Mutating a nanobody against a DUF600 family protein

A tyrosine sits on a strand of the target, a DUF600 family protein from Paracoccaceae, within a site made of strands, loops and a helix. The binder is a nanobody modelled against this site. All structures and effects on binding described here come from prediction, with no laboratory measurement behind them.

Target sequence: MSEMADLIGAIVGNHKAFEGPWVTFSLVIGFDKDGDPDNSYGYLYKPDGDFEAITAGLRTVRPAMAAYLRSVYSDGPRPLKMLIQFDRTSGRFNVQFEDKDPKCWAVTPADIYGFIESLRPKFEP

Starting nanobody: QVQLVESGGGLVQAGGSLRLSCAASGFTISNRHMAWYRQAPGKEREWVAAILGFGDTTKYADSVKGRFTISRDNAKNTVYLQMNSLKPEDTAVYYCYVFASRHYWGQGTQVTVSA

This is the structural model for those sequences.
């Protein structure tokens, strides 16, 4: 099993919204200065086009996150933020790191619909 | 059917307070993003406040920070906007908003603040 598979499993296992129907999720995780997860926010997306707000269990995902970061982040400072996207149907995932801009993927409360849609995973068929 | 019904608007003097309610039906408001918008005559509808599904985090437009408070009561399936220190520029029709399968708006409640 890959370190990403373990991380996705920890995310999905920690939030009751994943017990209902869902197709994809997007999750933003922020890190403190020591490189530990200290905040998270995102959405799961349902087959009917609806969504639910989700968060990671920060303590629960910490071991899997540490293992994953060791496997892919081999030098330099730890990331500031990370976006994880997953498609349950295909098993595809996407990971993006942001090392500089704390406003990357920031919630836009004045246009909350636009924000939710901007995070919706767009995997090629 | 999803429905949002606002109430609690009225006429109030500057410096006064009002509490708006938004009763939701046809869906459960828990863990959803709910918001208030307002529209003054001749102006575009503008965002006022949101309560986010991420642990009920609240956000406010700069013009209302420190004066307005958004909250919700999941047992009553209702969102509130407590408006304090009201100013004439707060005069508007206030709308409750949710995005579920599509955009849903209430019909609005008029708030009028006299000098």
């Amino acid at each position: 099993m890959s370190e990403m598979a373990d991380l996705i499993g920890a995310i999905v296992g920690n939030h009751k919204a994943f017990e209902g129907p869902w197709v994809t999720f997007s999750l933003v995780i922020g890190f403190d200065k020591d490189g530990d997860p200290d905040n998270s926010y995102g959405y799961l997306y349902k087959p009917d086009g609806d969504f639910e707000a989700i968060t990671a269990g920060l303590r629960t995902v910490r071991p899997a996150m540490a293992a994953y970061l060791r496997s892919v982040y081999s030098d330099g400072p730890r990331p500031l933020k990370m976006l994880i996207q997953f498609d349950r149907t295909s098993g595809r995932f996407n990971v993006q790191f942001e090392d500089k801009d704390p406003k990357c993927w920031a919630v836009t409360p004045a246009d909350i619909y636009g924000f939710i849609e901007s995070l919706r995973p767009k995997f090629e068929p | 059917q999803v429905q949002l019904v606002e109430s609690g608007g009225g006429l109030v003097q500057a410096g006064g307070s009002l509490r708006l309610s938004c009763a939701a039906s046809g869906f459960t408001i828990s863990n959803r993003h709910m918001a208030w918008y307002r529209q003054a005559p001749g102006k575009e509808r503008e965002w006022v406040a949101a309560i986010l599904g991420f642990g009920d985090t609240t956000k406010y437009a700069d013009s209302v920070k420190g004066r307005f408070t958004i909250s919700r009561d999941n047992a009553k399936n209702t969102v509130y906007l407590q408006m304090n220190s009201l100013k004439p520029e707060d005069t508007a029709v206030y709308y409750c908003y949710v995005f579920a399968s599509r955009h849903y708006w209430g019909q609005g409640t008029q708030v009028t603040v006299s000098a």

Residues are numbered sequentially along each chain, not by an antibody scheme. The tyrosine is target Tyr43. Binder His33 hydrogen-bonds to it and rests against it and target Ile112 and Ile116. The binder's framework also takes part: Tyr37, Trp47 and Lys59 meet the target loop at Pro109 and Ala110. Each step mutates the best design so far, called the reference.

Step 1. Does L52I leave binding intact?

Prediction: No, it impairs binding. Binder Leu52, in CDR2, only grazes target Val107 and Ile112, yet with isoleucine the nanobody cannot be placed reliably. Branching closer to the backbone may fit poorly here.

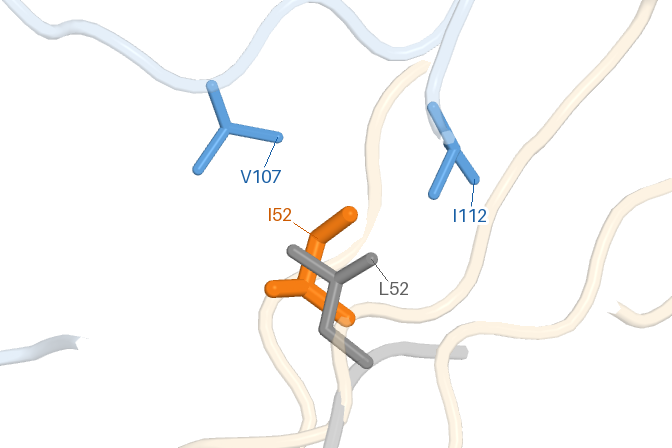
L52I beside target Val107 and Ile112, with the old side chain gray, the new one orange and target residues blue. In every panel, a dashed line is a polar contact in that particular model; only those that persist from model to model count as bonds in the text.

Step 2. Should we worry that R32P might wreck binding?

Prediction: No, it seems to leave binding alone. Binder Arg32, in CDR1, forms a salt bridge with target Asp50 and a hydrogen bond to the Phe51 backbone. Proline keeps neither, and binder Phe99 shifts from target Phe51 to Ile112. New contacts may compensate, including binder Phe54 with target Val107 and binder Tyr97 with target Tyr113. The reference keeps arginine.

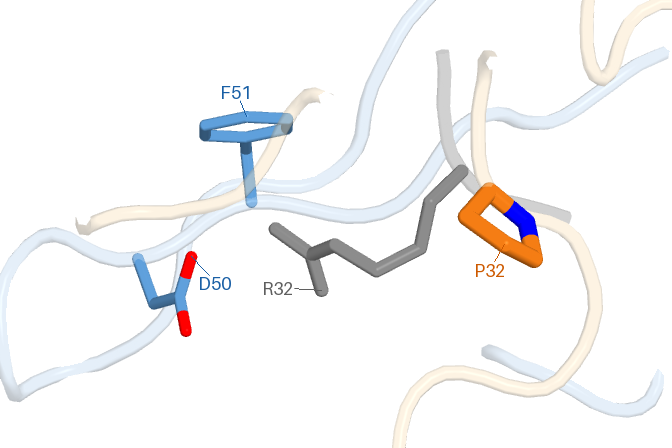
R32P with target Asp50 and Phe51.

Step 3. Is the G53R version a better binder than the reference?

Prediction: No, it is a far poorer binder. Binder Gly53, in CDR2, lies just within reach of target Ala53. Arginine yields no dependable model of the complex, perhaps because a long side chain has no room there.

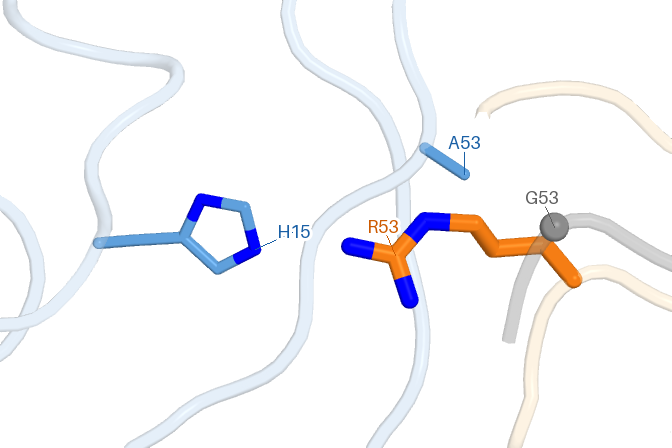
G53R with target His15 and Ala53.

Step 4. Gain, loss or no change from F54L?

Prediction: A large loss. The ring of binder Phe54, in CDR2, covers target strand residues Tyr41, Gly42, Tyr43 and Ala53. With leucine the placement becomes uncertain, suggesting that this surface needs a broad, flat partner.

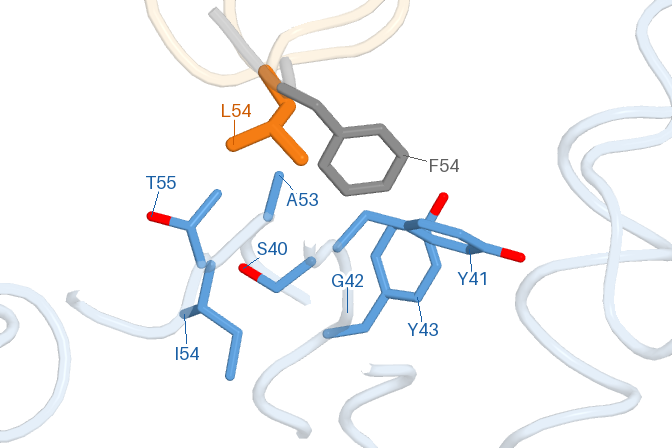
F54L with target residues including Tyr41, Gly42, Tyr43 and Ala53.

Step 5. Does F99R leave binding intact?

Prediction: Yes, essentially untouched. Binder Phe99, in CDR3, leans on target Phe51 and Tyr113, while arginine retains only Tyr113. Binder Trp47 loses target Ala110 and binder His103 loses target Tyr113, but a new hydrogen bond from binder Asn31 to target Glu52 may offset this. The mutation is not kept.

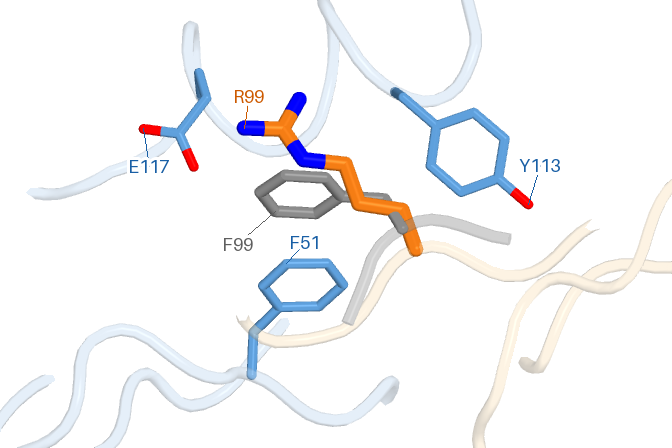
F99R with target Phe51, Tyr113 and Glu117.

Step 6. Is there reason to fear that R32Y harms binding?

Prediction: Yes, binding should worsen greatly. Tyrosine cannot reproduce the salt bridge from binder Arg32 to target Asp50, and no reliable arrangement emerges. Since proline gives up that bridge without a predicted penalty, the bulky ring is the likelier problem.

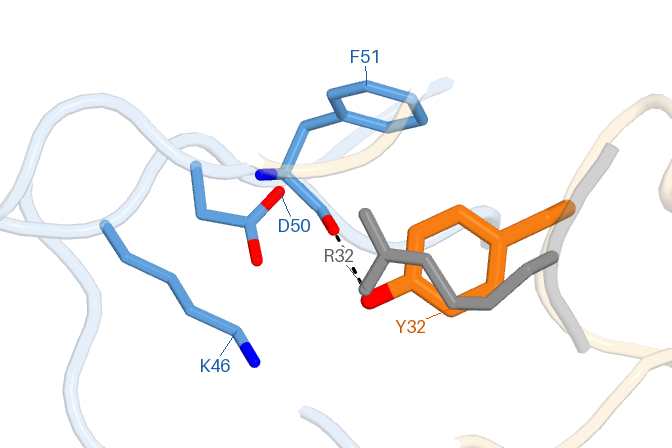
R32Y with target Lys46, Asp50 and Phe51.

Step 7. Does N31D make a better binder than the reference?

Prediction: No, a poorer one. Binder Asn31, in CDR1, brushes target Ala53, and the aspartate variant has no trustworthy placement. Repulsion from nearby target Glu52 is one possible cause.

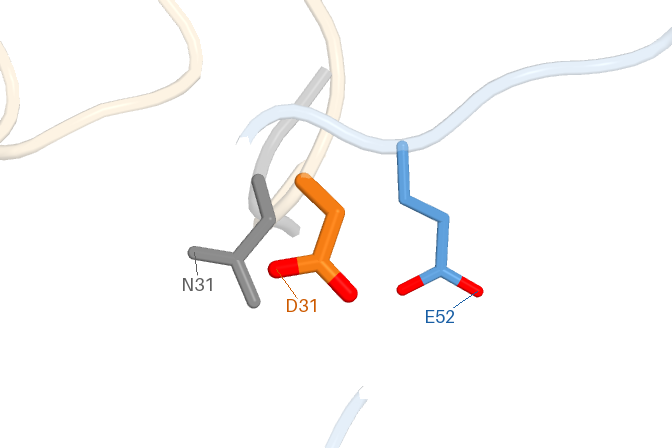
N31D with target Glu52.

Step 8. Gain, loss or no change from N31I?

Prediction: Loss. The light contact of binder Asn31 with target Ala53 again gives way to an uncertain complex. Isoleucine is uncharged, so repulsion cannot explain both results; the position may prefer a neutral, polar side chain.

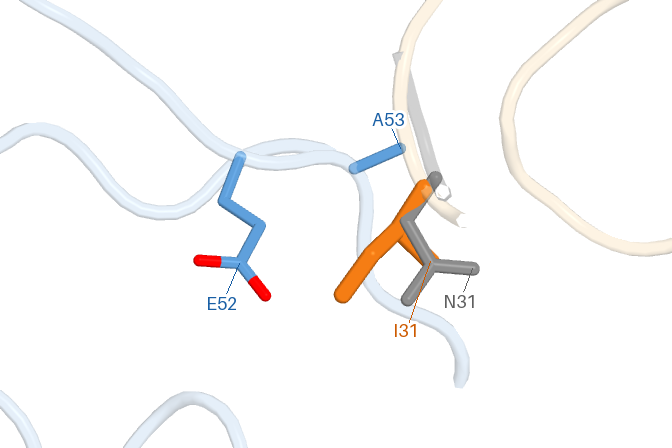
N31I with target Glu52 and Ala53.

Step 9. Does F99Y leave binding intact?

Prediction: Yes, and it improves it. Binder Tyr99 keeps the phenylalanine's contacts with target Phe51 and Tyr113 and adds Ile116 on the helix. Tyrosine preserves the ring while adding a polar tip, which may seat it better against that helix. The reference now carries F99Y.

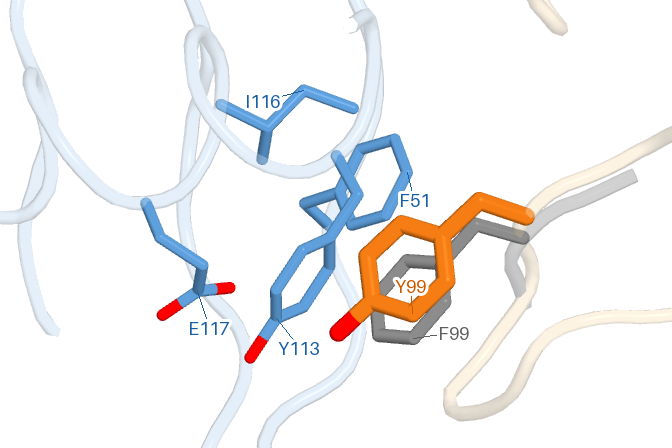
F99Y with target Phe51, Tyr113, Ile116 and Glu117.

Step 10. Should we worry that Y97W might wreck binding?

Prediction: Yes, binding is expected to worsen. Binder Tyr97, in CDR3, skims target Tyr113, whereas tryptophan presses against Ile112. That added contact does not explain the decline.

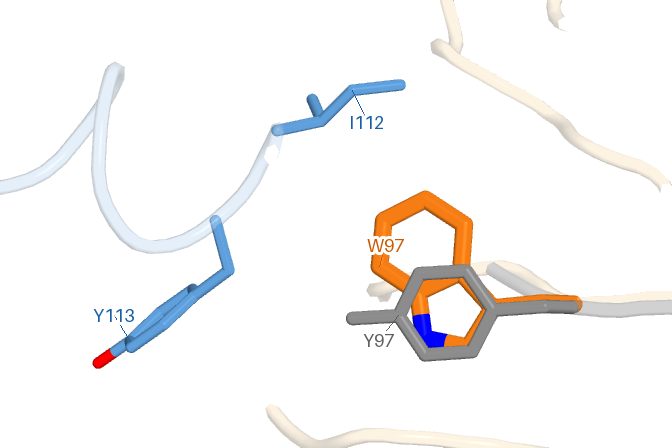
Y97W with target Ile112 and Tyr113.

Step 11. Is the H33L version a better binder than the reference?

Prediction: No, it is a much poorer binder. Binder His33, in CDR1, links target Tyr43 on the strand with Ile112 and Ile116 on the helix. Leucine has neither a flat ring nor a group that can hydrogen-bond to Tyr43, which may be why the variant finds no convincing position.

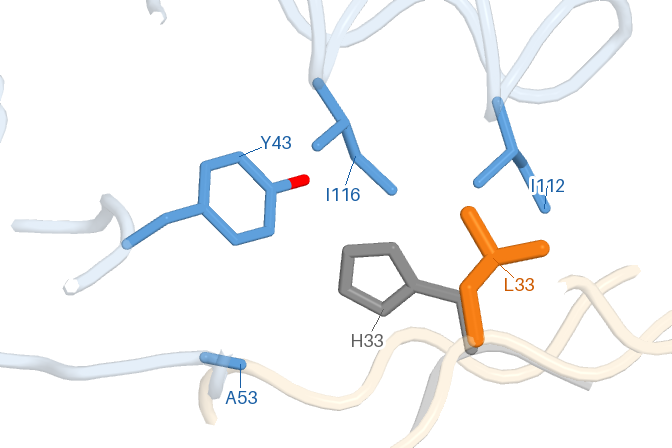
H33L laid onto the earlier design's pose, with target Tyr43, Ala53, Ile112 and Ile116.

Step 12. Gain, loss or no change from L52G?

Prediction: A large loss. Binder Leu52 makes only slight contact with target Val107, but removing its side chain leaves the complex poorly defined. Together with L52I, this suggests that leucine's shape helps support CDR2.

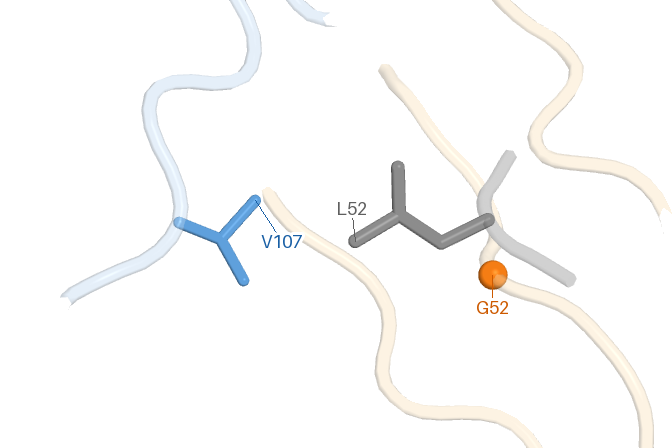
L52G with target Val107.

Step 13. Does Y99D leave binding intact?

Prediction: No, it impairs binding severely. Binder Asp99 still meets target Phe51 and Tyr113 and hydrogen-bonds to the Tyr113 backbone, but loses Ile116. Despite some new contacts elsewhere, binder Tyr37 loses its bond to target Ala110, and binder Arg32 approaches the like-charged target Lys46. As arginine is tolerated at position 99, the trouble may be a short, negative side chain near target Glu117.

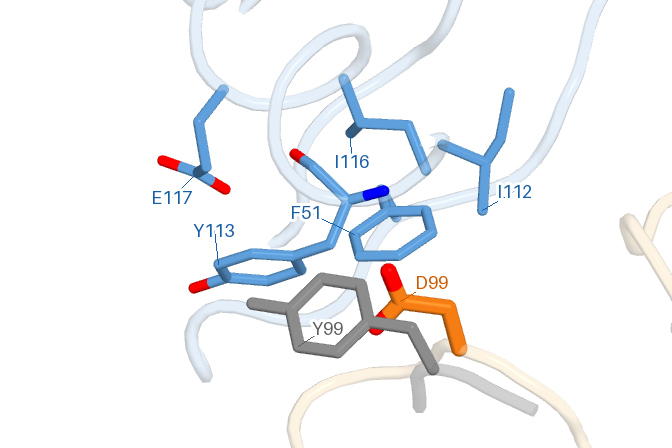
Y99D with target Phe51, Ile112, Tyr113, Ile116 and Glu117.

Step 14. Is there reason to fear that A100K harms binding?

Prediction: No, it should enhance it. Binder Ala100, in CDR3, hardly reaches target Asp50. Lysine lies against that loop residue and forms a salt bridge with it, so length and positive charge probably both help. A100K joins F99Y in the reference.

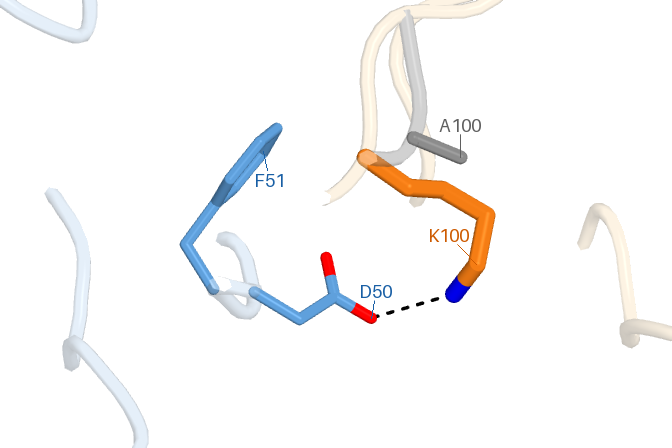
A100K with target Asp50 and Phe51.

Step 15. Does F54W make a better binder than the reference?

Prediction: Yes, it is the better binder. In the reference, binder Phe54 covers target Tyr41, Gly42, Tyr43, Ala53 and Val107. Tryptophan keeps these, reaches Thr55 and Phe115, and gains hydrogen bonds to the backbone of Gly42 and Ile54. Its larger ring system appears to fill this surface more fully. F54W is carried forward.

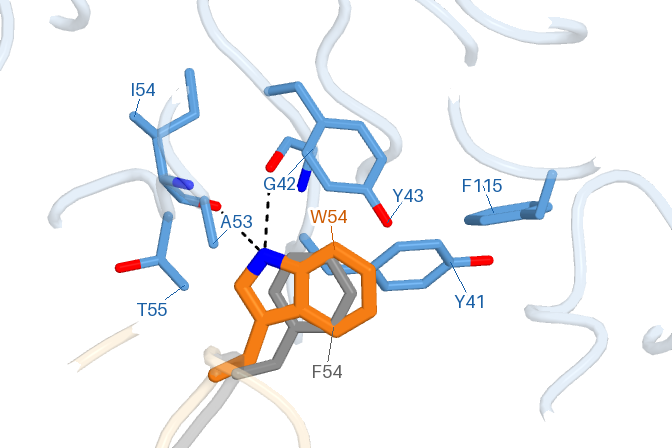
F54W with target residues including Gly42, Tyr43, Ile54, Thr55 and Phe115.

Step 16. Gain, loss or no change from Y97L?

Prediction: Loss. Binder Tyr97 lightly meets target Tyr113, while leucine holds no lasting contact. Binder Asn31 gains hydrogen bonds, but binder His33 loses target Ile116, and framework Tyr37 and Trp47 lose their bonds to the target loop's backbone. With tryptophan also faring worse, tyrosine may help position its neighbours.

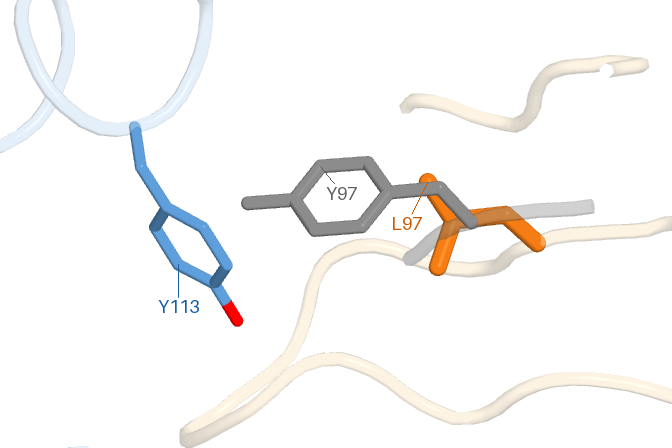
Y97L with target Tyr113.

Step 17. Does W54G leave binding intact?

Prediction: No, it impairs binding greatly. The broad coverage and hydrogen bonds of binder Trp54 shrink to faint contact with target Ala53 and Thr55. Binder Tyr99 and Lys100 also sit less snugly on target Glu117 and Asp50, respectively. Like F54L, this points to a need for an aromatic ring.

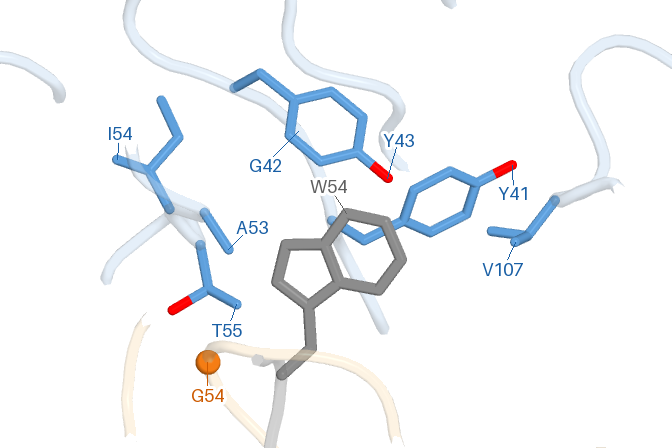
W54G with target residues including Tyr41, Tyr43, Ala53, Thr55 and Val107.

The best design overall carries F54W, F99Y and A100K. It is predicted to bind far better than the start, and its interface is modelled with confidence.

Final nanobody: QVQLVESGGGLVQAGGSLRLSCAASGFTISNRHMAWYRQAPGKEREWVAAILGWGDTTKYADSVKGRFTISRDNAKNTVYLQMNSLKPEDTAVYYCYVYKSRHYWGQGTQVTVSA

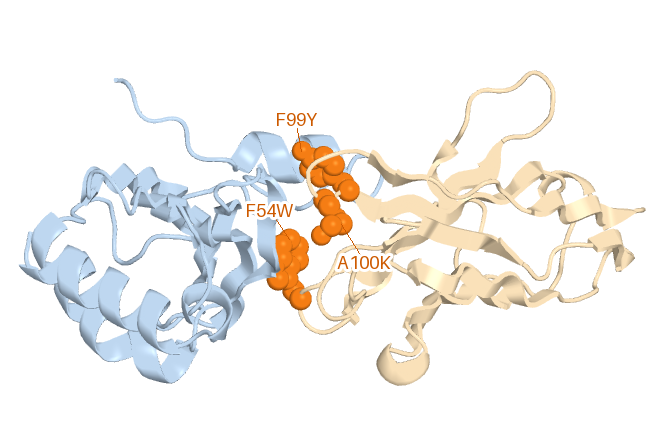
The final complex, with the target pale blue, the binder pale orange and side chains that differ from the start as orange spheres.

Against this target, the predictions favor rings at three binder positions. Position 54 does best with tryptophan spread over the strands around target Gly42 and Tyr43. His33 supplies a hydrogen-bonding ring between target Tyr43 and the helix. Position 99 does best with tyrosine, which in the final model lies against target Phe51, Tyr113 and Ile116 and hydrogen-bonds to Glu117. They also favor a long, positive side chain at binder position 100 facing target Asp50, while framework Tyr37, Trp47 and Lys59 hold the target loop at Pro109 and Ala110.

The predictions disfavor aliphatic or minimal side chains at binder position 54, leucine at 33, aspartate at 99 and tyrosine at 32, although the salt bridge at 32 appears dispensable. They also favor keeping binder Asn31, Leu52, Gly53 and Tyr97: these residues make little direct contact, yet every replacement tried weakens predicted binding.